Reading a nanobody interface on a biotin carboxyl carrier protein

The surface this nanobody covers is a patch of strands and loops where hydrophobic side chains lie among threonines, a glutamate and a lysine. It belongs to the biotin carboxyl carrier protein subunit of acetyl-CoA carboxylase from a Bacteroidales bacterium. Every structure and outcome here comes from computation, with no affinity measured.

Target sequence, possibly one domain of the protein: MEDQFNVNDQEQFVDFVIDNDVYRTTLNKTYKKRKPYEPHNPKKITSFMPGTIQEVFVAPGQEVTATTVLCILEAMKMKNLIFPPYNGVIKAINVTSGQMVPKNFVLIELE

Starting nanobody: DVQLQASGGGSVQAGGSLRLSCVASQNISNILVQGWYRQVPGSQRERVALIQSGSIQYAGSVEGRFTISRDNAKNSIYLQMNNLKPEDSAVYYCRAIDTNDYWGQGTQVTVSS

Predicted starting complex, target first:
């Protein structure tokens, strides 16, 4: 499964995201207060293909950023680094080293 | 290609201290994960200490006794090992991870009673 949208800090209007997360407003006559776009990202980080978890590098309660390696998913003899889709705090680790996982398995949950 | 050279092992009596060093052949400031692992013959390598994005983790058996650190100017990673116990005897390996997985050659630590 592919990750959720990683659209944040995108300005403007007209588009972006494939859905209607784009705000369409007319400011011609009346300014209306609008809230910043807040993406509805899943807090569940899933495997994008079947494979074996080589190693988990984070623990519950740990603060993570977009460059934090959560774990390594080994598939087709390739090591795939798994990163969080946004900054956050680790809520749960659902895998251990050596575990085989199917596609779309919930590996790690963010708070 | 990054090459890691581990050193600083040796023999020491229980209660003693050692400092392991791991020097990288190239600048390691872009490496995402760095750590120290150890292996006793016949067993799998086990994680001892890990640094990532300013976060540090230790194995429970070494917490409070070992300290991992990094000196980017010297392309080096260190493991200060205090209050050593016989069960800490192992070959210690440093590791660095980006898109590639790099391991040092290991350095033997032997702690006698």
């Amino acid at each position: 499964m592919e990750d959720q949208f990683n659209v944040n800090d995108q300005e403007q209007f007209v588009d972006f995201v494939i859905d209607n997360d784009v705000y369409r407003t007319t400011l011609n006559k009346t300014y209306k207060k609008r809230k910043p776009y807040e993406p509805h990202n899943p807090k569940k980080i899933t495997s994008f293909m079947p494979g074996t978890i080589q190693e988990v590098f984070v623990a519950p309660g740990q603060e993570v950023t977009a460059t934090t390696v959560l774990c390594i998913l080994e598939a087709m003899k390739m090591k795939n680094l798994i990163f969080p889709p946004y900054n956050g705090v680790i809520k749960a680790i659902n895998v251990t080293s050596g575990q085989m996982v199917p596609k779309n398995f919930v590996l790690i949950e963010l708070e | 290609d990054v090459q890691l050279q581990a050193s600083g092992g040796g023999s020491v009596q229980a209660g003693g201290s050692l400092r392991l060093s791991c020097v990288a052949s190239q600048n390691i400031s872009n490496i995402l994960v760095q750590g120290w692992y150890r292996q006793v013959p016949g067993s799998q390598r086990e994680r001892v200490a890990l640094i990532q994005s300013g976060s540090i983790q230790y194995a429970g058996s070494v917490e409070g006794r070992f300290t991992i650190s990094r000196d980017n100017a010297k392309n080096s990673i260190y493991l200060q090992m205090n209050n050593l116990k016989p069960e800490d005897s192992a070959v210690y390996y440093c590791r660095a991870i980006d898109t590639n997985d790099y391991w040092g050659q290991g350095t033997q630590v032997t702690v006698s009673s």

Numbering runs sequentially along each chain, without an antibody numbering scheme. Mutations are always in the binder, and each variant is made from and compared with the current lead, the best design so far.

At the start, the binder's V33, L50 and I97 rest against target F57, while its L32 meets target V69 and F83. Binder Y37, R47 and R95 engage target E55, and binder D101 pairs with target K79.

What happens when L32->I in CDR1 joins Q52->E and S53->K in CDR2?

Result: The variant is predicted to bind far worse. In the starting design, L32 lies against target V69 and F83, Q52 contacts target T68 and V69 and hydrogen-bonds to the V69 backbone, and S53 only grazes target T67 and T68. The variant cannot be placed reliably on the target, so its contacts are unknown and no single mutation can be blamed.

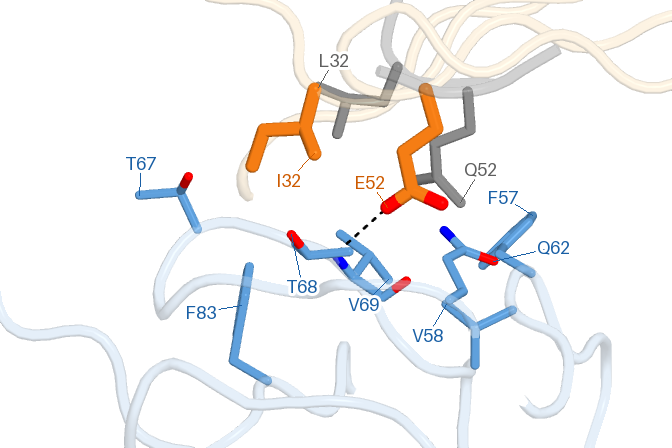
Q52->E and L32->I near target T68, V69 and F83, with old side chains in gray, new ones in orange and target residues in blue. Throughout, dashed lines are the polar contacts of just the one model drawn; the text counts only contacts that most of the models share.

What does S53->D do alone?

Result: Predicted binding is about the same. Aspartate turns the serine's faint contact into a hydrogen bond with target T68. The cost of drawing a charged group out of water may offset that bond. The starting design stays the lead.

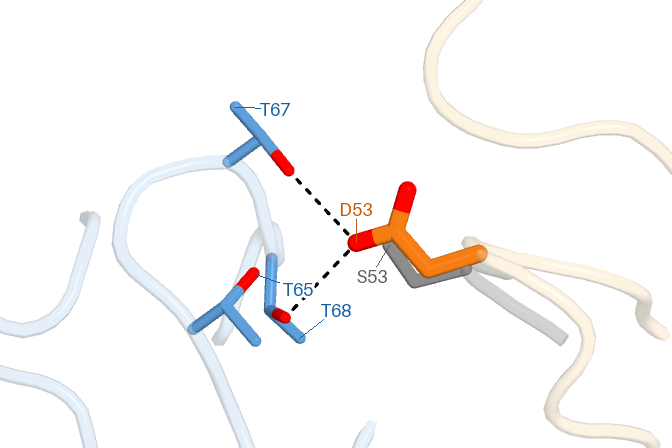
S53->D beside target T65, T67 and T68.

How does L32->Y fare in CDR1?

Result: This is a better predicted binder. Tyrosine keeps the leucine's contacts with target V69 and F83 and extends to T67 and L81, while binder I97 also reaches L81. The broad ring probably covers this largely hydrophobic patch more fully. The variant becomes the current lead.

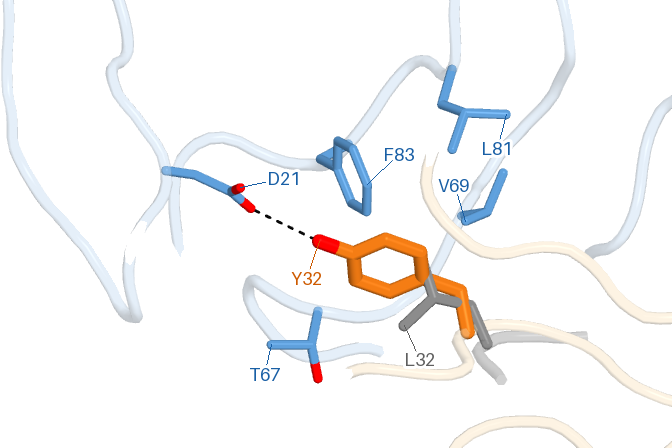
L32->Y with target T67, V69, L81 and F83.

What follows from shortening a CDR2 side chain with Q52->N?

Result: The mutation is expected to help. Asparagine preserves the hydrogen bond to the backbone of target V69 but gives up the glutamine's packing on T68 and V69. Its binder neighbour S53 now settles against target T67 and T68, suggesting that the shorter amide lets the loop sit closer. N52 joins Y32 in the current lead.

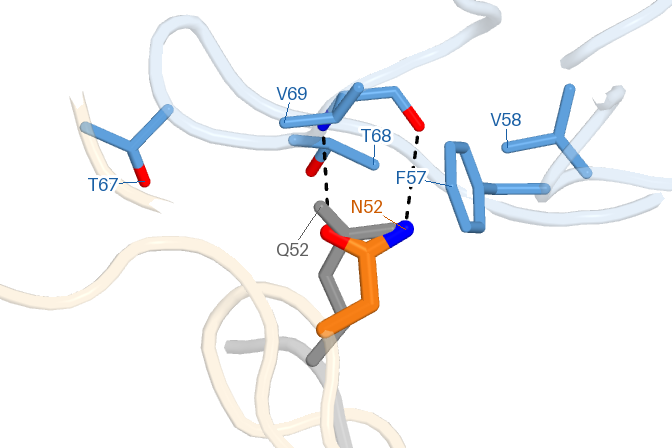
Q52->N near target T67, T68 and V69.

What if S53->G removes the neighbouring side chain?

Result: The prediction hardly moves. In the current lead, serine hydrogen-bonds to target T65 and T67 and rests on T67 and T68, whereas glycine only brushes them. Binder N52 picks up contact with T68, which may compensate. S53 is retained.

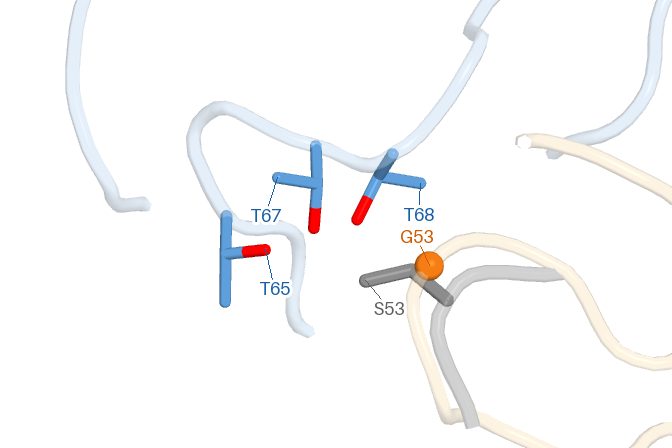
S53->G alongside target T65, T67 and T68.

How do Y32->E, S53->R and, in CDR3, R95->K act together?

Result: They make a far poorer predicted binder. E32 still meets target V69, L81 and F83, but puts a charge where the ring lay. R53 touches target T67 without the serine's hydrogen bonds, and K95 keeps the salt bridge to target E55. Elsewhere, binder Q57 gains a hydrogen bond to target Q62, while binder R47 leaves target F57 and binder I97 leaves target L81. Charge on the hydrophobic patch is a plausible cause, though this variant cannot isolate it. The lead stands.

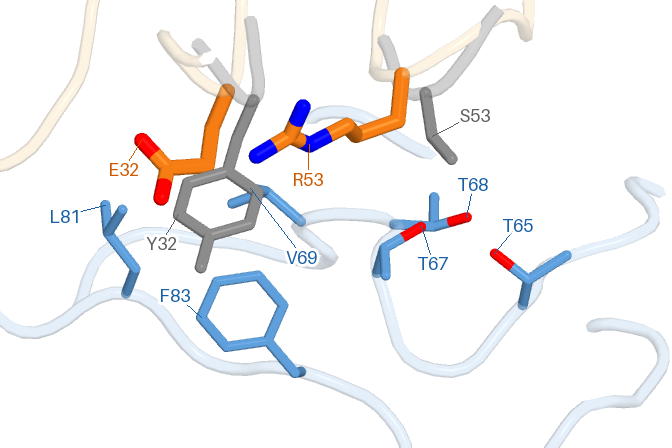
Y32->E and S53->R facing target T67, T68, V69, L81 and F83.

What comes of L50->M in CDR2 with I97->R and D101->R in CDR3?

Result: The combination is expected to hurt badly. M50 stays on target F57, as leucine did. R97 keeps F57 but trades target L81 for I72, a hydrogen bond to Q54 and a salt bridge to E55. R101 replaces an attraction to target K79 with a nearby like charge. The binder shifts, making new CDR2 hydrogen bonds while its Y37, R47 and S53 lose packing. Repulsion and disturbed hydrophobic contacts may both contribute, and none of these mutations is kept.

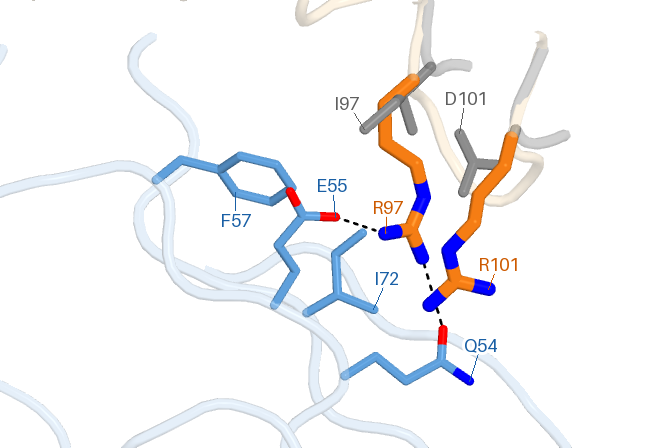
I97->R and D101->R near target Q54, E55, F57 and I72, with the old binder laid onto the new pose.

What is the effect of Y32->D by itself?

Result: The variant is predicted to bind worse. Aspartate reaches target V69 and L81 but not F83. Binder I97 loses target L81, and binder S53 swaps packing on target T68 for a hydrogen bond to the T67 backbone. A short, charged side chain seems a poor cover for this nonpolar surface, so Y32 stays.

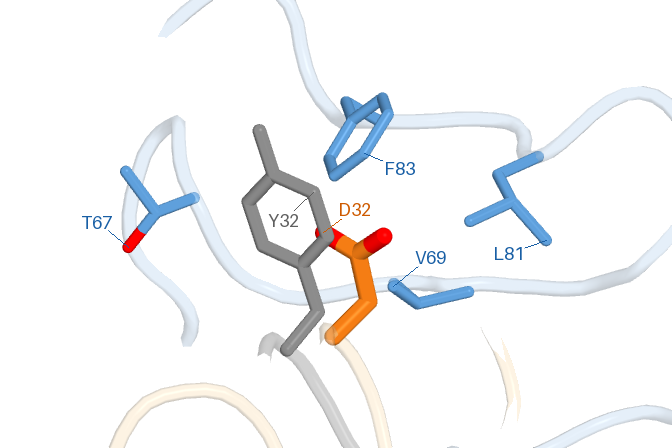
Y32->D opposite target V69, L81 and F83.

Does Q57->M in CDR2 make a difference?

Result: Predicted binding is essentially unchanged. Glutamine hydrogen-bonds to the backbone of target F57, while methionine only skims F57 and Q62. Binder N52 takes up a bond to that backbone, perhaps compensating, and binder R47 loses its packing on F57. The lead keeps Q57.

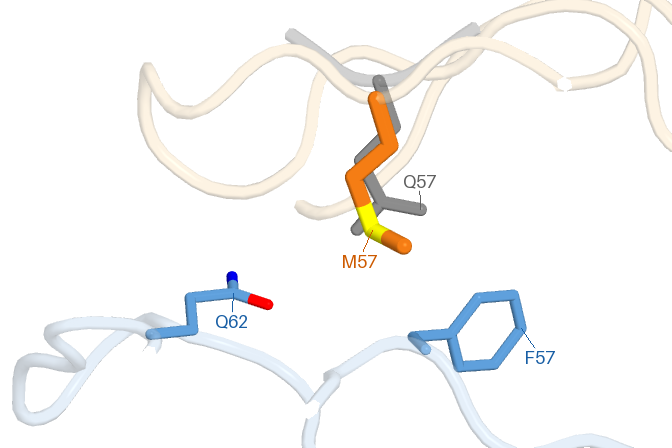
Q57->M next to target F57 and Q62.

What happens when D101->M removes a charge from CDR3?

Result: This is a comparable predicted binder. The salt bridge to target K79 gives way to packing against K79 and I72, and binder R95 no longer sits close to the lysine's like charge. These changes may roughly balance. D101 remains.

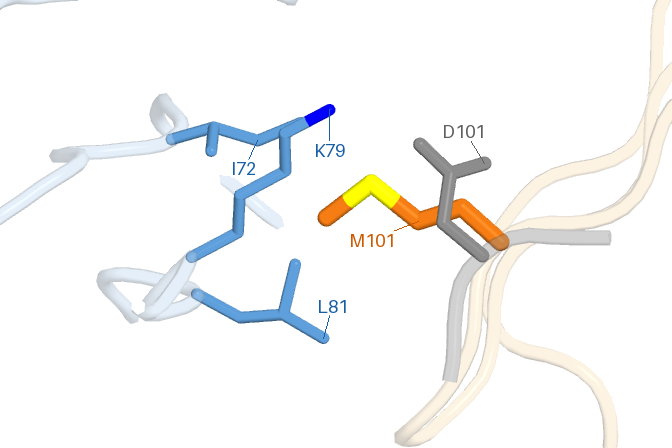
D101->M with target I72, K79 and L81.

And lengthening a CDR3 acid with D98->E?

Result: The mutation is expected neither to help nor to hurt. Both acids make only glancing contact with target L81, so the extra length has little to act on. Binder R47 loses its packing on target F57 without evident cost. The lead is unchanged.

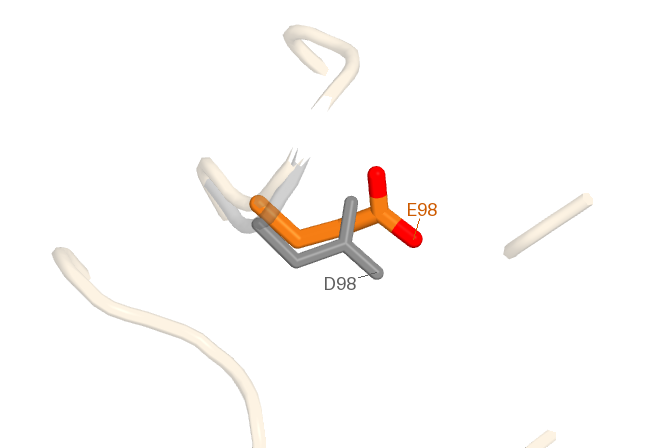
D98->E, with no target residue close enough to be drawn.

How does a positive charge from Q57->R fare?

Result: The variant is predicted to bind about as well as the lead. Arginine gives up the hydrogen bond to the target F57 backbone and lies loosely by A59 and Q62, and binder R47 again comes off F57. That bond appears dispensable, but the mutation is not adopted.

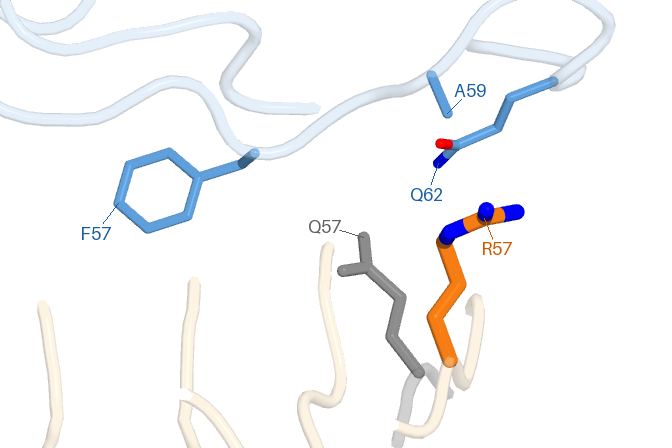
Q57->R near target F57, A59 and Q62.

What if Q57->M is combined with I97->L and D98->N?

Result: Together they give a better predicted binder. M57 now lies against target F57 in place of the glutamine's backbone bond, while binder R47 loses its packing there. L97 contacts target F57 and L81 just as isoleucine did, and N98, like aspartate, scarcely reaches L81. A snugger hydrophobic fit around F57 is possible, but Q57->M alone was neutral and the other mutations are untested separately, so the gain belongs to the set. All three enter the current lead.

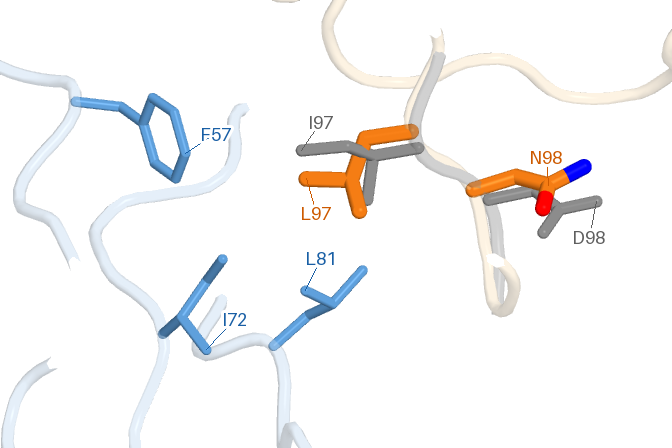
I97->L and D98->N near target F57, I72 and L81.

What does S53->D do in this new setting?

Result: Predicted binding stays level. Aspartate keeps the serine's hydrogen bonds to target T65 and T67 and its packing on T67 and T68, and adds a bond to T68 as the pose shifts. Once more the added bond brings no net gain, and the lead keeps serine.

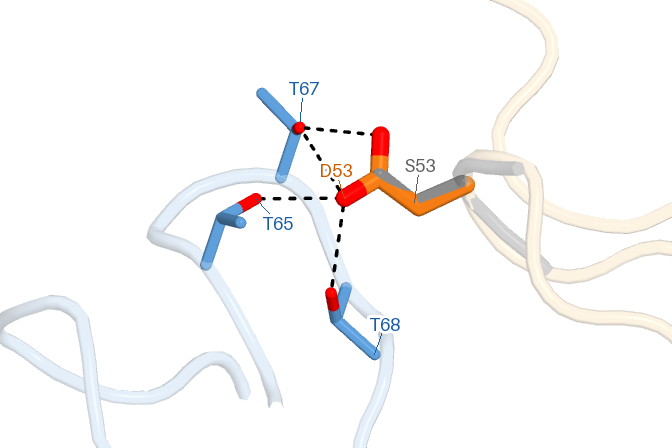
S53->D among target T65, T67 and T68.

What about an aromatic ring in CDR3, through R95->Y?

Result: The change is expected to hurt. Arginine forms a salt bridge with target E55, although it also sits near the positive K79. Tyrosine leans on target F57 instead, the binder moves, and its L97 gains target I72. The new packing apparently cannot replace the charge pair, so R95 stays.

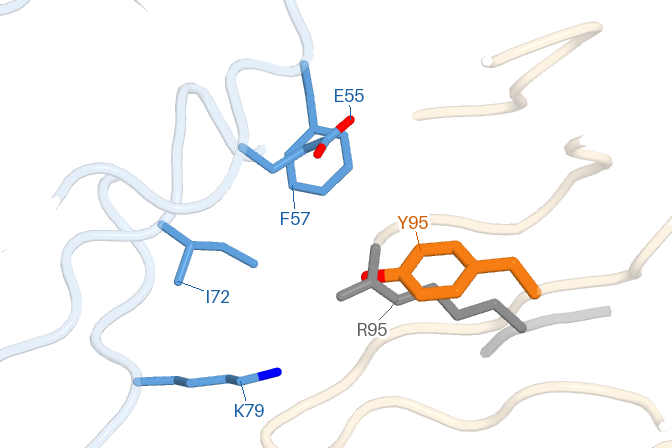
R95->Y with target E55, F57, I72 and K79.

What does T99->Y do nearby in CDR3?

Result: The variant is a similar predicted binder. Threonine has no lasting contact with the target, whereas tyrosine reaches target L81. Binder Y32 and L97 already touch that leucine, so further cover may add little. T99 is retained.

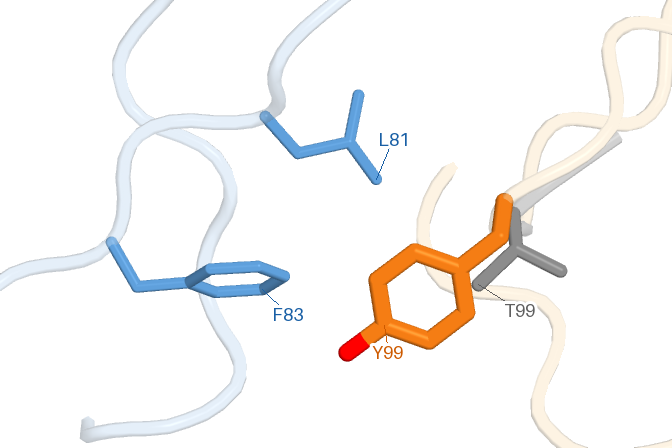
T99->Y beside target L81 and F83.

How does V33->L play out in CDR1?

Result: There is no clear change in predicted binding. Valine touches both target F57 and V69, while leucine touches only F57. The larger aliphatic side chain seems tolerated, and the lead keeps V33.

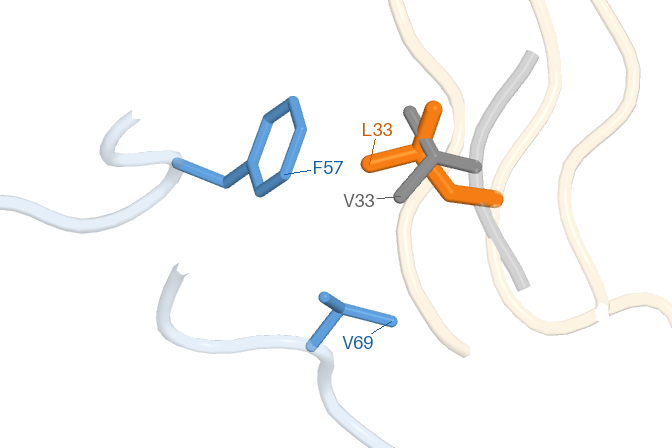
V33->L by target F57 and V69.

And V33->H at the same position?

Result: This variant is predicted to bind worse. Histidine touches target F57 and V69 as valine does, but the pose shifts and binder Y32 loses target V69, L81 and F83. The rigid, polar ring probably fits poorly here and displaces its neighbour. It is not kept.

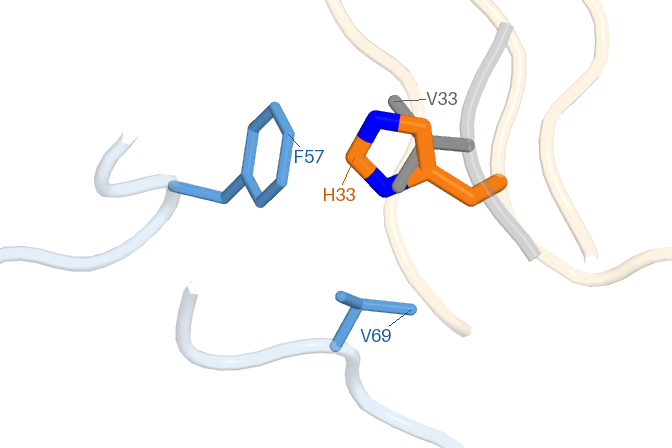
V33->H by target F57 and V69.

The best design overall carries L32->Y, Q52->N, Q57->M, I97->L and D98->N. It is predicted to bind far better than the starting nanobody, and its interface is modelled with confidence.

Final nanobody: DVQLQASGGGSVQAGGSLRLSCVASQNISNIYVQGWYRQVPGSQRERVALINSGSIMYAGSVEGRFTISRDNAKNSIYLQMNNLKPEDSAVYYCRALNTNDYWGQGTQVTVSS

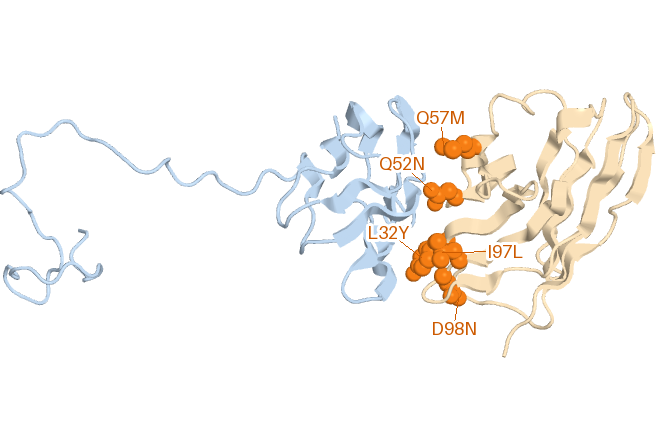
The final complex, with the target in pale blue, the binder in pale orange and side chains that differ from the start as orange spheres.

What does this target want from a binder?

The predictions favor hydrophobic cover for target F57, V69, L81 and F83. Tyrosine is the best residue tried at binder position 32, with an aliphatic neighbour at 33, while binder L50, M57 and L97 surround target F57. At binder position 52, they favor a short amide that bonds to the target V69 backbone. They also favor a positive side chain at binder position 95 to pair with target E55, which binder Y37 and R47 engage too, though those two are never varied.

Binder positions 53, 57, 98, 99 and 101 tolerate the single mutations tried, and an extra contact there does not by itself improve predicted binding. The predictions argue against aspartate at 32, histidine at 33 and tyrosine at 95. Adding several charged residues at once also fares very poorly, including the set that places arginine beside target K79, although the share of each mutation remains unknown.